Reading a nanobody interface with an AlpA family regulator

The starting design is a nanobody that sits against a largely helical surface of its target, an AlpA family transcriptional regulator from Hyphomicrobiales. All structures and changes in binding described here come from computer prediction, with nothing measured at the bench.

Target sequence: MTNFDQTKIGETGMNSTPYLTGPQVQQRFGISEMSLWRWANDDSLQFPKPMKIRGRKFYRLDEIERWEREQMEARA

Starting nanobody: QLQLVESGGGLVQAGGSMRLSCAASGTIGSYNFGWHRQAPGKQRELVAKIVLVFTTYDDSVKGRFTISRDNTKNTVYLQMNSLKVEDTAVYYCAARHISRSGYEYWGQGTQVTVSS

In silico complex, binder last:
């Protein structure tokens, strides 16, 4: 399975959350592939762990959104 | 080492608008930003911050100021509308790496003077 459709969230779909590809995560945050790699390998960030399919990384949108809120809520 | 240079400040009449820019010397995608200001005789205060895609404002500027970023231009902006005399201050852009808790890179500041 190599394709995901971001529009497939059903009314009861707890596990139908769309996935983002690596490039889509990069575009969302305005970061390079290298920076995404650094985020994923920085234990202090606790960046969402991707699912890997044939070497391609897919990130759950709901996990990305949760992580974003956690970053926003962290006291500076 | 990230260097920040503010521009766009100057003299403006109350009720007017002004846009500040903060140009960074490198890529900004792994940084969060804040605009701070320091009025004469007062302590420096945070007025707006952008954390990833989320923005937060001090109550004194909410609804009037908008922080934004353009990662392709390595630039952060502060749009200031409905300016008041009490907005007169030196405005500083500051950056914090997303893995850190404190601002560690600061610009030299740009003066904003609001006359009535």
């Amino acid at each position: 399975m190599t394709n995901f459709d971001q529009t497939k969230i059903g009314e009861t779909g707890m596990n139908s959350t769309p996935y983002l590809t690596g490039p889509q995560v990069q575009q969302r945050f305005g970061i390079s592939e290298m920076s995404l790699w650094r985020w994923a390998n920085d234990d202090s960030l606790q960046f969402p762990k991707p699912m890997k399919i044939r070497g391609r990384k897919f990130y759950r949108l709901d996990e990305i959104e949760r992580w974003e809120r956690e970053q926003m809520e962290a006291r500076a | 080492q990230l260097q920040l240079v503010e521009s766009g400040g100057g003299l403006v009449q109350a009720g007017g608008s002004m846009r500040l820019s903060c140009a960074a010397s490198g890529t900004i995608g792994s940084y969060n930003f804040g605009w701070h200001r320091q009025a004469p005789g007062k302590q420096r205060e945070l007025v707006a911050k952008i954390v990833l895609v989320f923005t937060t404002y001090d109550d004194s500027v909410k609804g009037r100021f908008t922080i934004s970023r353009d990662n392709t231009k390595n630039t952060v902006y502060l749009q200031m509308n409905s300016l008041k005399v009490e907005d007169t201050a030196v405005y500083y852009c500051a950056a914090r790496h997303i893995s850190r808790s404190g601002y560690e890179y600061w610009g030299q500041g740009t003066q904003v003077t609001v006359s009535s």

Residues are numbered sequentially along each chain, not by an antibody scheme. In the binder's CDR2 loop, Leu52 rests against target Phe29, Trp67, Glu68 and Gln71, while binder Val51, Phe54 and Thr56 gather around target Met72. Ser30 in CDR1 hydrogen-bonds to target Trp39, and Ile98 in CDR3 lies against that tryptophan and target Leu45. Framework residue Asn71 hydrogen-bonds to the target backbone at Phe29 and Gly30. Every substitution is in the binder, and each variant is compared with its parent, the best design up to that point.

1. What happens with leucine in place of Gly29 in CDR1 and isoleucine in place of Arg96 in CDR3? Predicted binding is greatly reduced. The glycine only grazes target Phe29, Gly30, Ile31 and Trp39, and the arginine has no steady partner. The variant cannot be placed reliably on the target, and the loss cannot be assigned to either substitution.

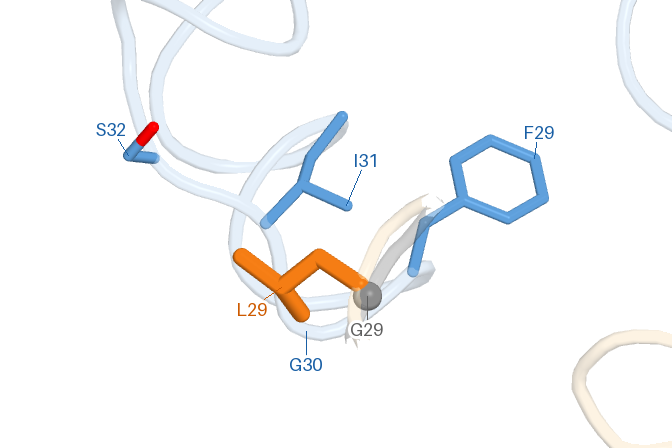
Leucine in place of Gly29, laid onto the parent's pose near target Phe29 to Ser32, with the old residue gray, the new one orange and target residues blue. Each close-up shows one of several predicted models, with close polar atoms joined by dashes; only those that persist from model to model count as bonds in the text.

2. How does aspartate in place of Lys49 in CDR2 fare? It comes out behind in the prediction. The lysine brushes target Ala76, at the end of the chain, and aspartate both shortens the side chain and reverses its charge. No dependable model of the complex emerges, so contacts cannot explain the result.

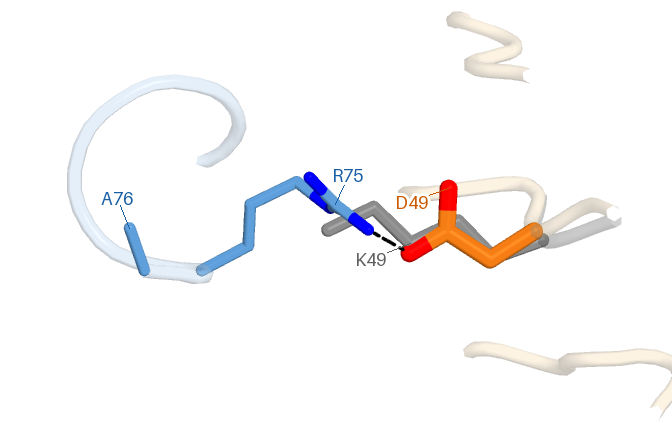
Aspartate in place of Lys49, near target Arg75 and Ala76.

3. What does proline in place of Ser99 do in CDR3? Computed binding goes down. The serine lightly touches target Asp42, Ser44 and Leu45. Proline restricts the backbone and might alter the loop's shape, though the variant's placement is too uncertain to confirm this.

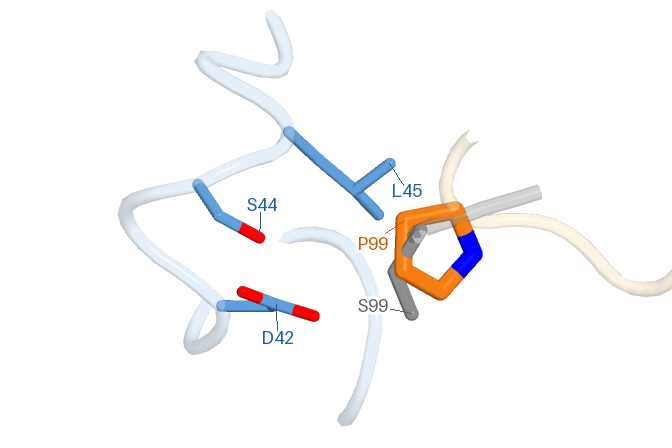
Proline in place of Ser99, near target Asp42, Ser44 and Leu45.

4. What follows from aspartate in place of Gly29? Predicted binding is improved, and this variant becomes the parent. Where glycine skimmed the surface, aspartate lies against target Ile31 and hydrogen-bonds to target Ser35 and the backbone of target Ser32. A short carboxylate seems well suited to these donors near the start of a helix. Elsewhere, binder Leu52 reaches target Trp39, and binder Arg96 bonds to the backbone of target Arg75. Binder Ser30 and Thr56 lose their packing against target Trp39 and Met72 respectively, and binder Asn71 loses its bond to target Phe29.

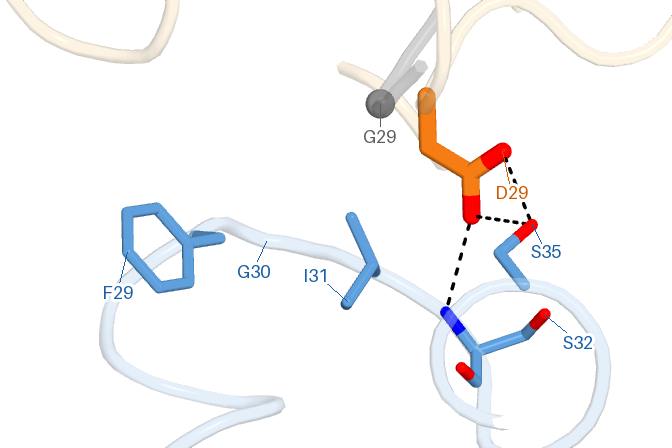
Aspartate in place of Gly29, with target Ile31, Ser32 and Ser35.

5. On this parent, what comes of aspartate in place of Lys49 together with leucine in place of Ile98? The pair comes out ahead in the prediction, and both substitutions are carried forward. Binder position 49 trades a hydrogen bond to the backbone of target Ala76 for a salt bridge with target Arg75. Leucine keeps the isoleucine's contacts with target Trp39 and Leu45, although binder positions 96 and 98 stop hydrogen-bonding to target Arg75. Binder Val51 gains packing against target Gln71 and Arg75, as does binder Asp29 against target Ser35. Since Asp49 alone fell behind in variant 2, either its effect depends on context or the leucine supplies the gain.

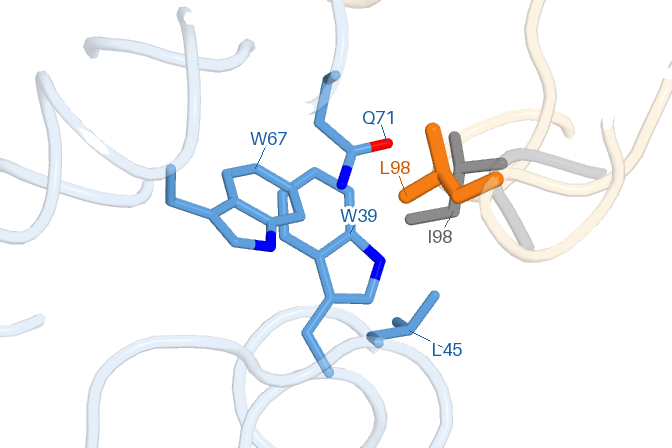
Leucine in place of Ile98, with target Trp39, Leu45, Trp67 and Gln71.

6. How does aspartate in place of Ser30 compare? Computed binding goes up, making this the new parent. The aspartate preserves the serine's hydrogen bond to target Trp39 and adds a salt bridge with target Arg38 on the same helix. Pairing with that positive charge while keeping the existing bond probably accounts for the gain.

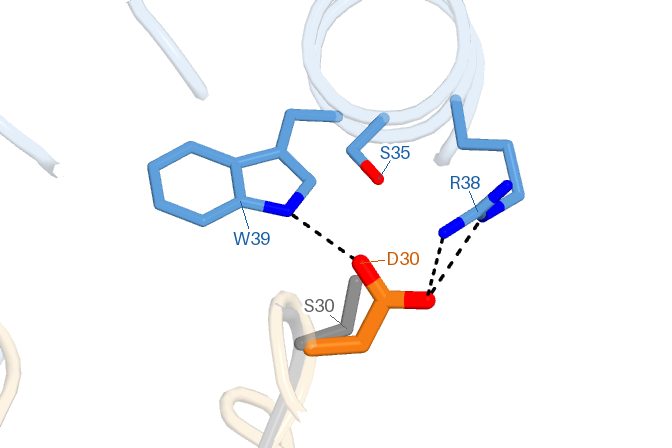
Aspartate in place of Ser30, beside target Ser35, Arg38 and Trp39.

7. What about tryptophan in place of Asp29, along with aspartate in place of Thr56 in CDR2? The combination is computed to be highly unfavorable. In the parent, the aspartate bonds to target Ser32 and Ser35, and the threonine now leans on target Arg75. The variant finds no trustworthy placement. Exchanging a bonded carboxylate for a bulky ring is a plausible cause, but the two substitutions cannot be separated.

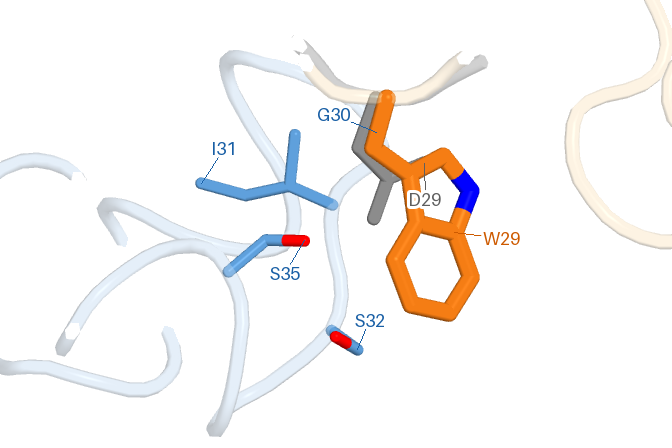
Tryptophan in place of Asp29, near target Gly30, Ile31, Ser32 and Ser35.

8. Does glutamate in place of Asp30 make a difference? It is predicted to weaken binding sharply. Glutamate still touches target Trp39, but the hydrogen bond to it and the salt bridge with target Arg38 are gone. The charge is the same, which suggests that the extra methylene group carries the carboxylate out of position.

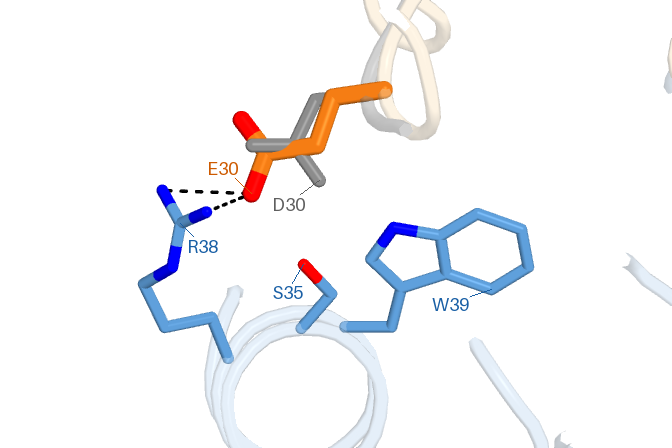
Glutamate in place of Asp30, beside target Ser35, Arg38 and Trp39.

9. What is the effect of phenylalanine in place of Thr27 in CDR1? Predicted binding is reduced. The threonine sits at the fringe of the interface, just reaching target Ser35 and Arg38, and the ring makes no lasting contact. So little contact is lost that the cause remains unclear.

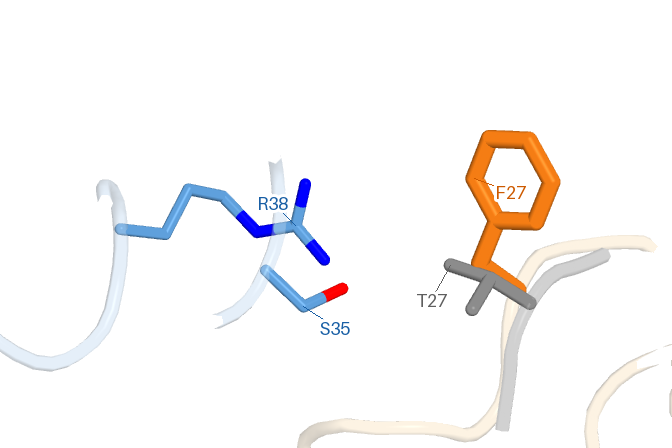
Phenylalanine in place of Thr27, near target Ser35 and Arg38.

10. How does glutamate in place of Asp30 behave alongside leucine in place of Val51? This variant comes out far behind in the prediction, with no reliable arrangement on the target. The parent's aspartate engages target Arg38 and Trp39, while its valine nestles among target Gln71, Met72 and Arg75. Glutamate alone caused a large loss in variant 8, so little can be concluded about the leucine except that it offers no rescue.

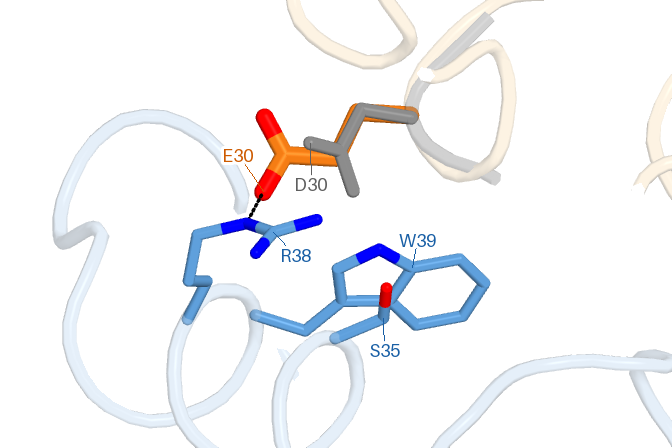
Glutamate in place of Asp30 in the doubly substituted variant, with target Ser35, Arg38 and Trp39.

11. What changes with isoleucine in place of Leu52? Computed binding drops. Leucine fits among target Phe29, Trp39, Trp67, Glu68 and Gln71, and isoleucine keeps these neighbors except for Glu68. The two side chains are equal in size and both hydrophobic, so the position of the branch appears to matter in this aromatic pocket.

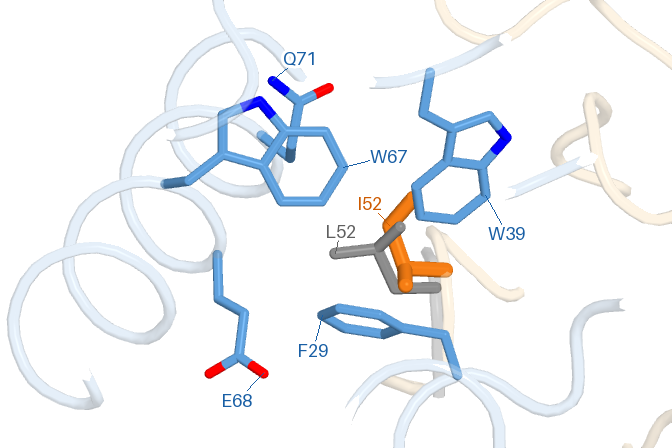
Isoleucine in place of Leu52, among target Phe29, Trp39, Trp67, Glu68 and Gln71.

12. Where does histidine in place of Arg96 leave the design? Predicted binding is essentially unchanged, and the parent is retained. The arginine makes only glancing contact with target Arg75, and histidine has no consistent partner. Neither side chain seems to contribute much to this interface.

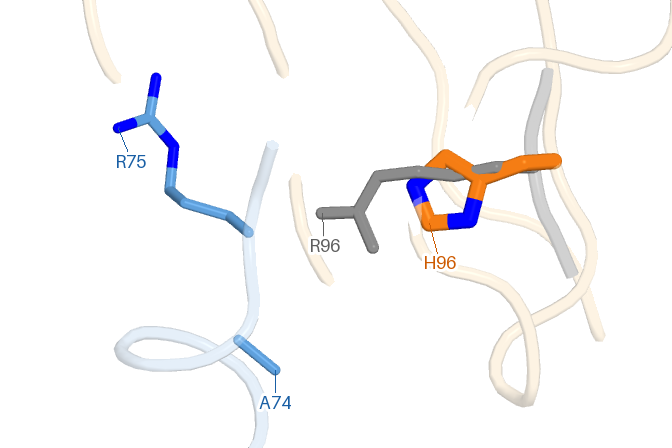
Histidine in place of Arg96, near target Ala74 and Arg75.

13. What results from lysine in place of Ser99? The substitution is computed to be unfavorable. Serine sits loosely beside target Ser44 and Leu45, whereas lysine forms a salt bridge with target Asp42. These contacts do not explain the loss, although in general an exposed salt bridge may not repay the cost of ordering a long side chain and displacing water.

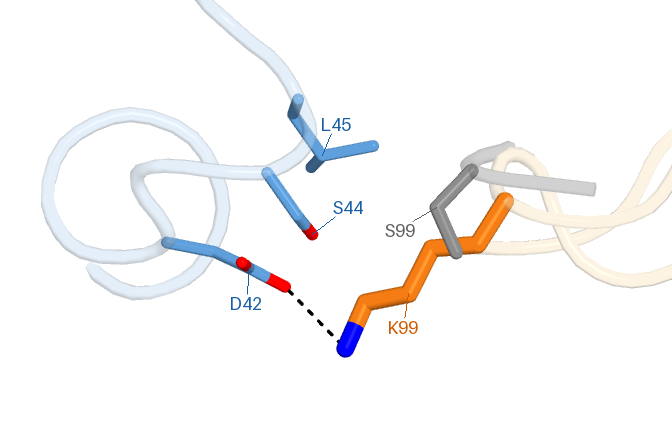
Lysine in place of Ser99, with target Asp42, Ser44 and Leu45.

14. How does the design respond to methionine in place of Phe54 in CDR2? Computed binding stays about level, and phenylalanine is kept. Both side chains lie against target Glu68 and Met72. This patch of helix apparently accepts a sizeable hydrophobic group with or without an aromatic ring.

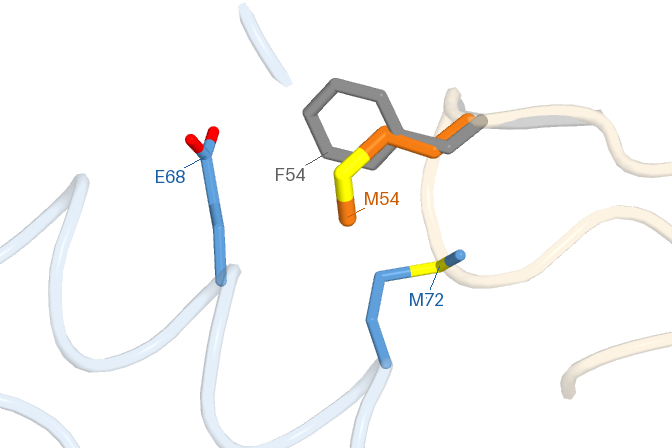
Methionine in place of Phe54, beside target Glu68 and Met72.

15. What about isoleucine in place of Asn32 in CDR1? Computed binding falls steeply. The asparagine scarcely reaches target Gln71, and isoleucine holds no steady contact. Elsewhere, binder Val53 loses the contact it has in the parent with target Phe29, while binder Asp49 gains packing against target Arg75. Direct contacts cannot account for so large a loss; the asparagine may help to position the neighboring CDR2 loop.

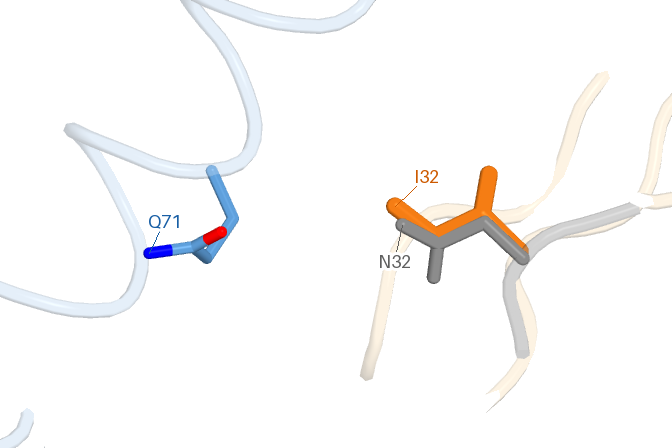
Isoleucine in place of Asn32, near target Gln71.

16. How does serine in place of Asp29 perform? Predicted binding is much reduced. Serine hydrogen-bonds to target Ser35 and Arg38, but gives up the bond to the backbone of target Ser32 and the packing against target Ile31 and Ser35. Binder Asn71 also stops packing against target Gly30, while binder Ser101 gains a backbone hydrogen bond with target Ala76. The aspartate's particular fit seems to be worth more than the bonds that replace it.

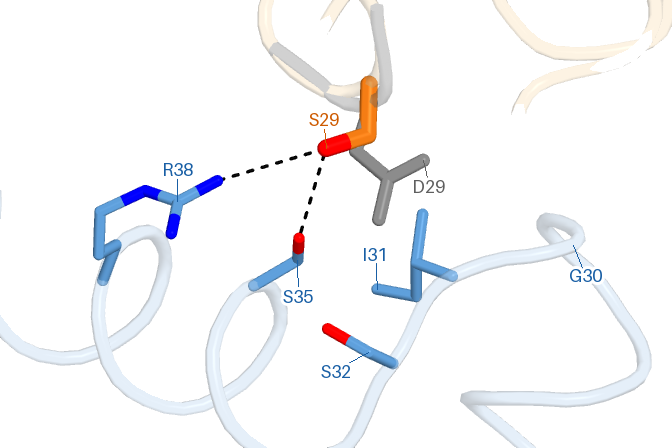
Serine in place of Asp29, with target Ile31, Ser32, Ser35 and Arg38.

17. What happens with tryptophan in place of Asp30? The variant lands far behind its parent in the prediction. The ring spreads over target Arg38, Trp39 and Leu45, but the aspartate's salt bridge and hydrogen bond disappear, and binder Leu52 loses touch with target Trp39. Broader packing appears to be a poor exchange for well-placed polar bonds here.

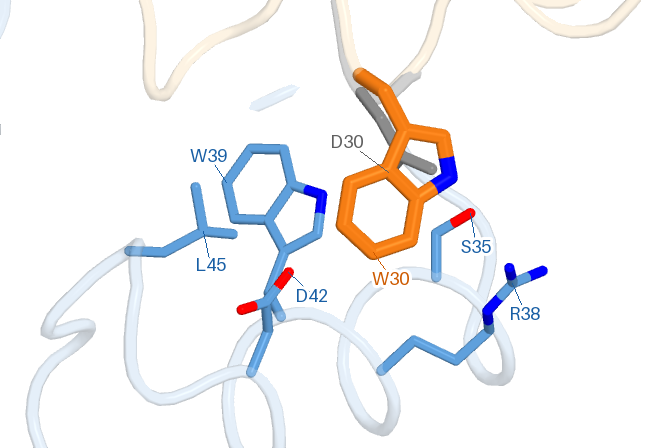
Tryptophan in place of Asp30, with target Arg38, Trp39 and Leu45.

The best design overall is variant 6, whose interface is modelled with confidence and whose predicted binding is far better than that of the starting design. It carries aspartate in place of each of Gly29, Ser30 and Lys49, and leucine in place of Ile98.

Final nanobody: QLQLVESGGGLVQAGGSMRLSCAASGTIDDYNFGWHRQAPGKQRELVADIVLVFTTYDDSVKGRFTISRDNTKNTVYLQMNSLKVEDTAVYYCAARHLSRSGYEYWGQGTQVTVSS

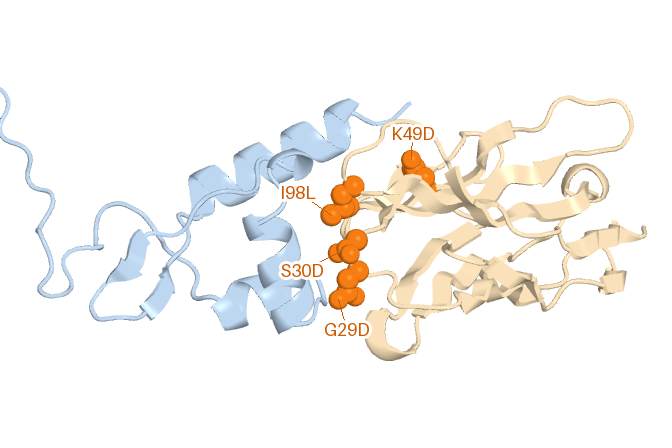
The whole final complex, with the target pale blue, the binder pale orange and the side chains that differ from the start shown as orange spheres.

Against this target, the predictions favor a hydrophobic center bordered by short acidic side chains. At the center, binder position 52 prefers leucine to isoleucine among target Phe29, Trp39 and Trp67. Around it, binder Val51 covers target Gln71, Met72 and Arg75, binder Val53 meets target Phe29, and binder Leu98 rests on target Trp39 and Leu45. Either phenylalanine or methionine serves at binder position 54.

At the border, the clearest preferences are for aspartate at binder position 29, bonded to target Ser32 and Ser35, and at binder position 30, paired with target Arg38 and Trp39. Binder Asn71 holds the target backbone at Gly30. Binder Asp49 pairs with target Arg75, although it is favored only in the company of binder Asp29 and Leu98.

The predictions argue against serine at binder position 29 and against glutamate or tryptophan at 30. Bulky residues at 29 also fare badly, though they appear only in paired substitutions. Binder positions with little target contact need care too, since phenylalanine at 27, proline or lysine at 99 and especially isoleucine at 32 all reduce predicted binding.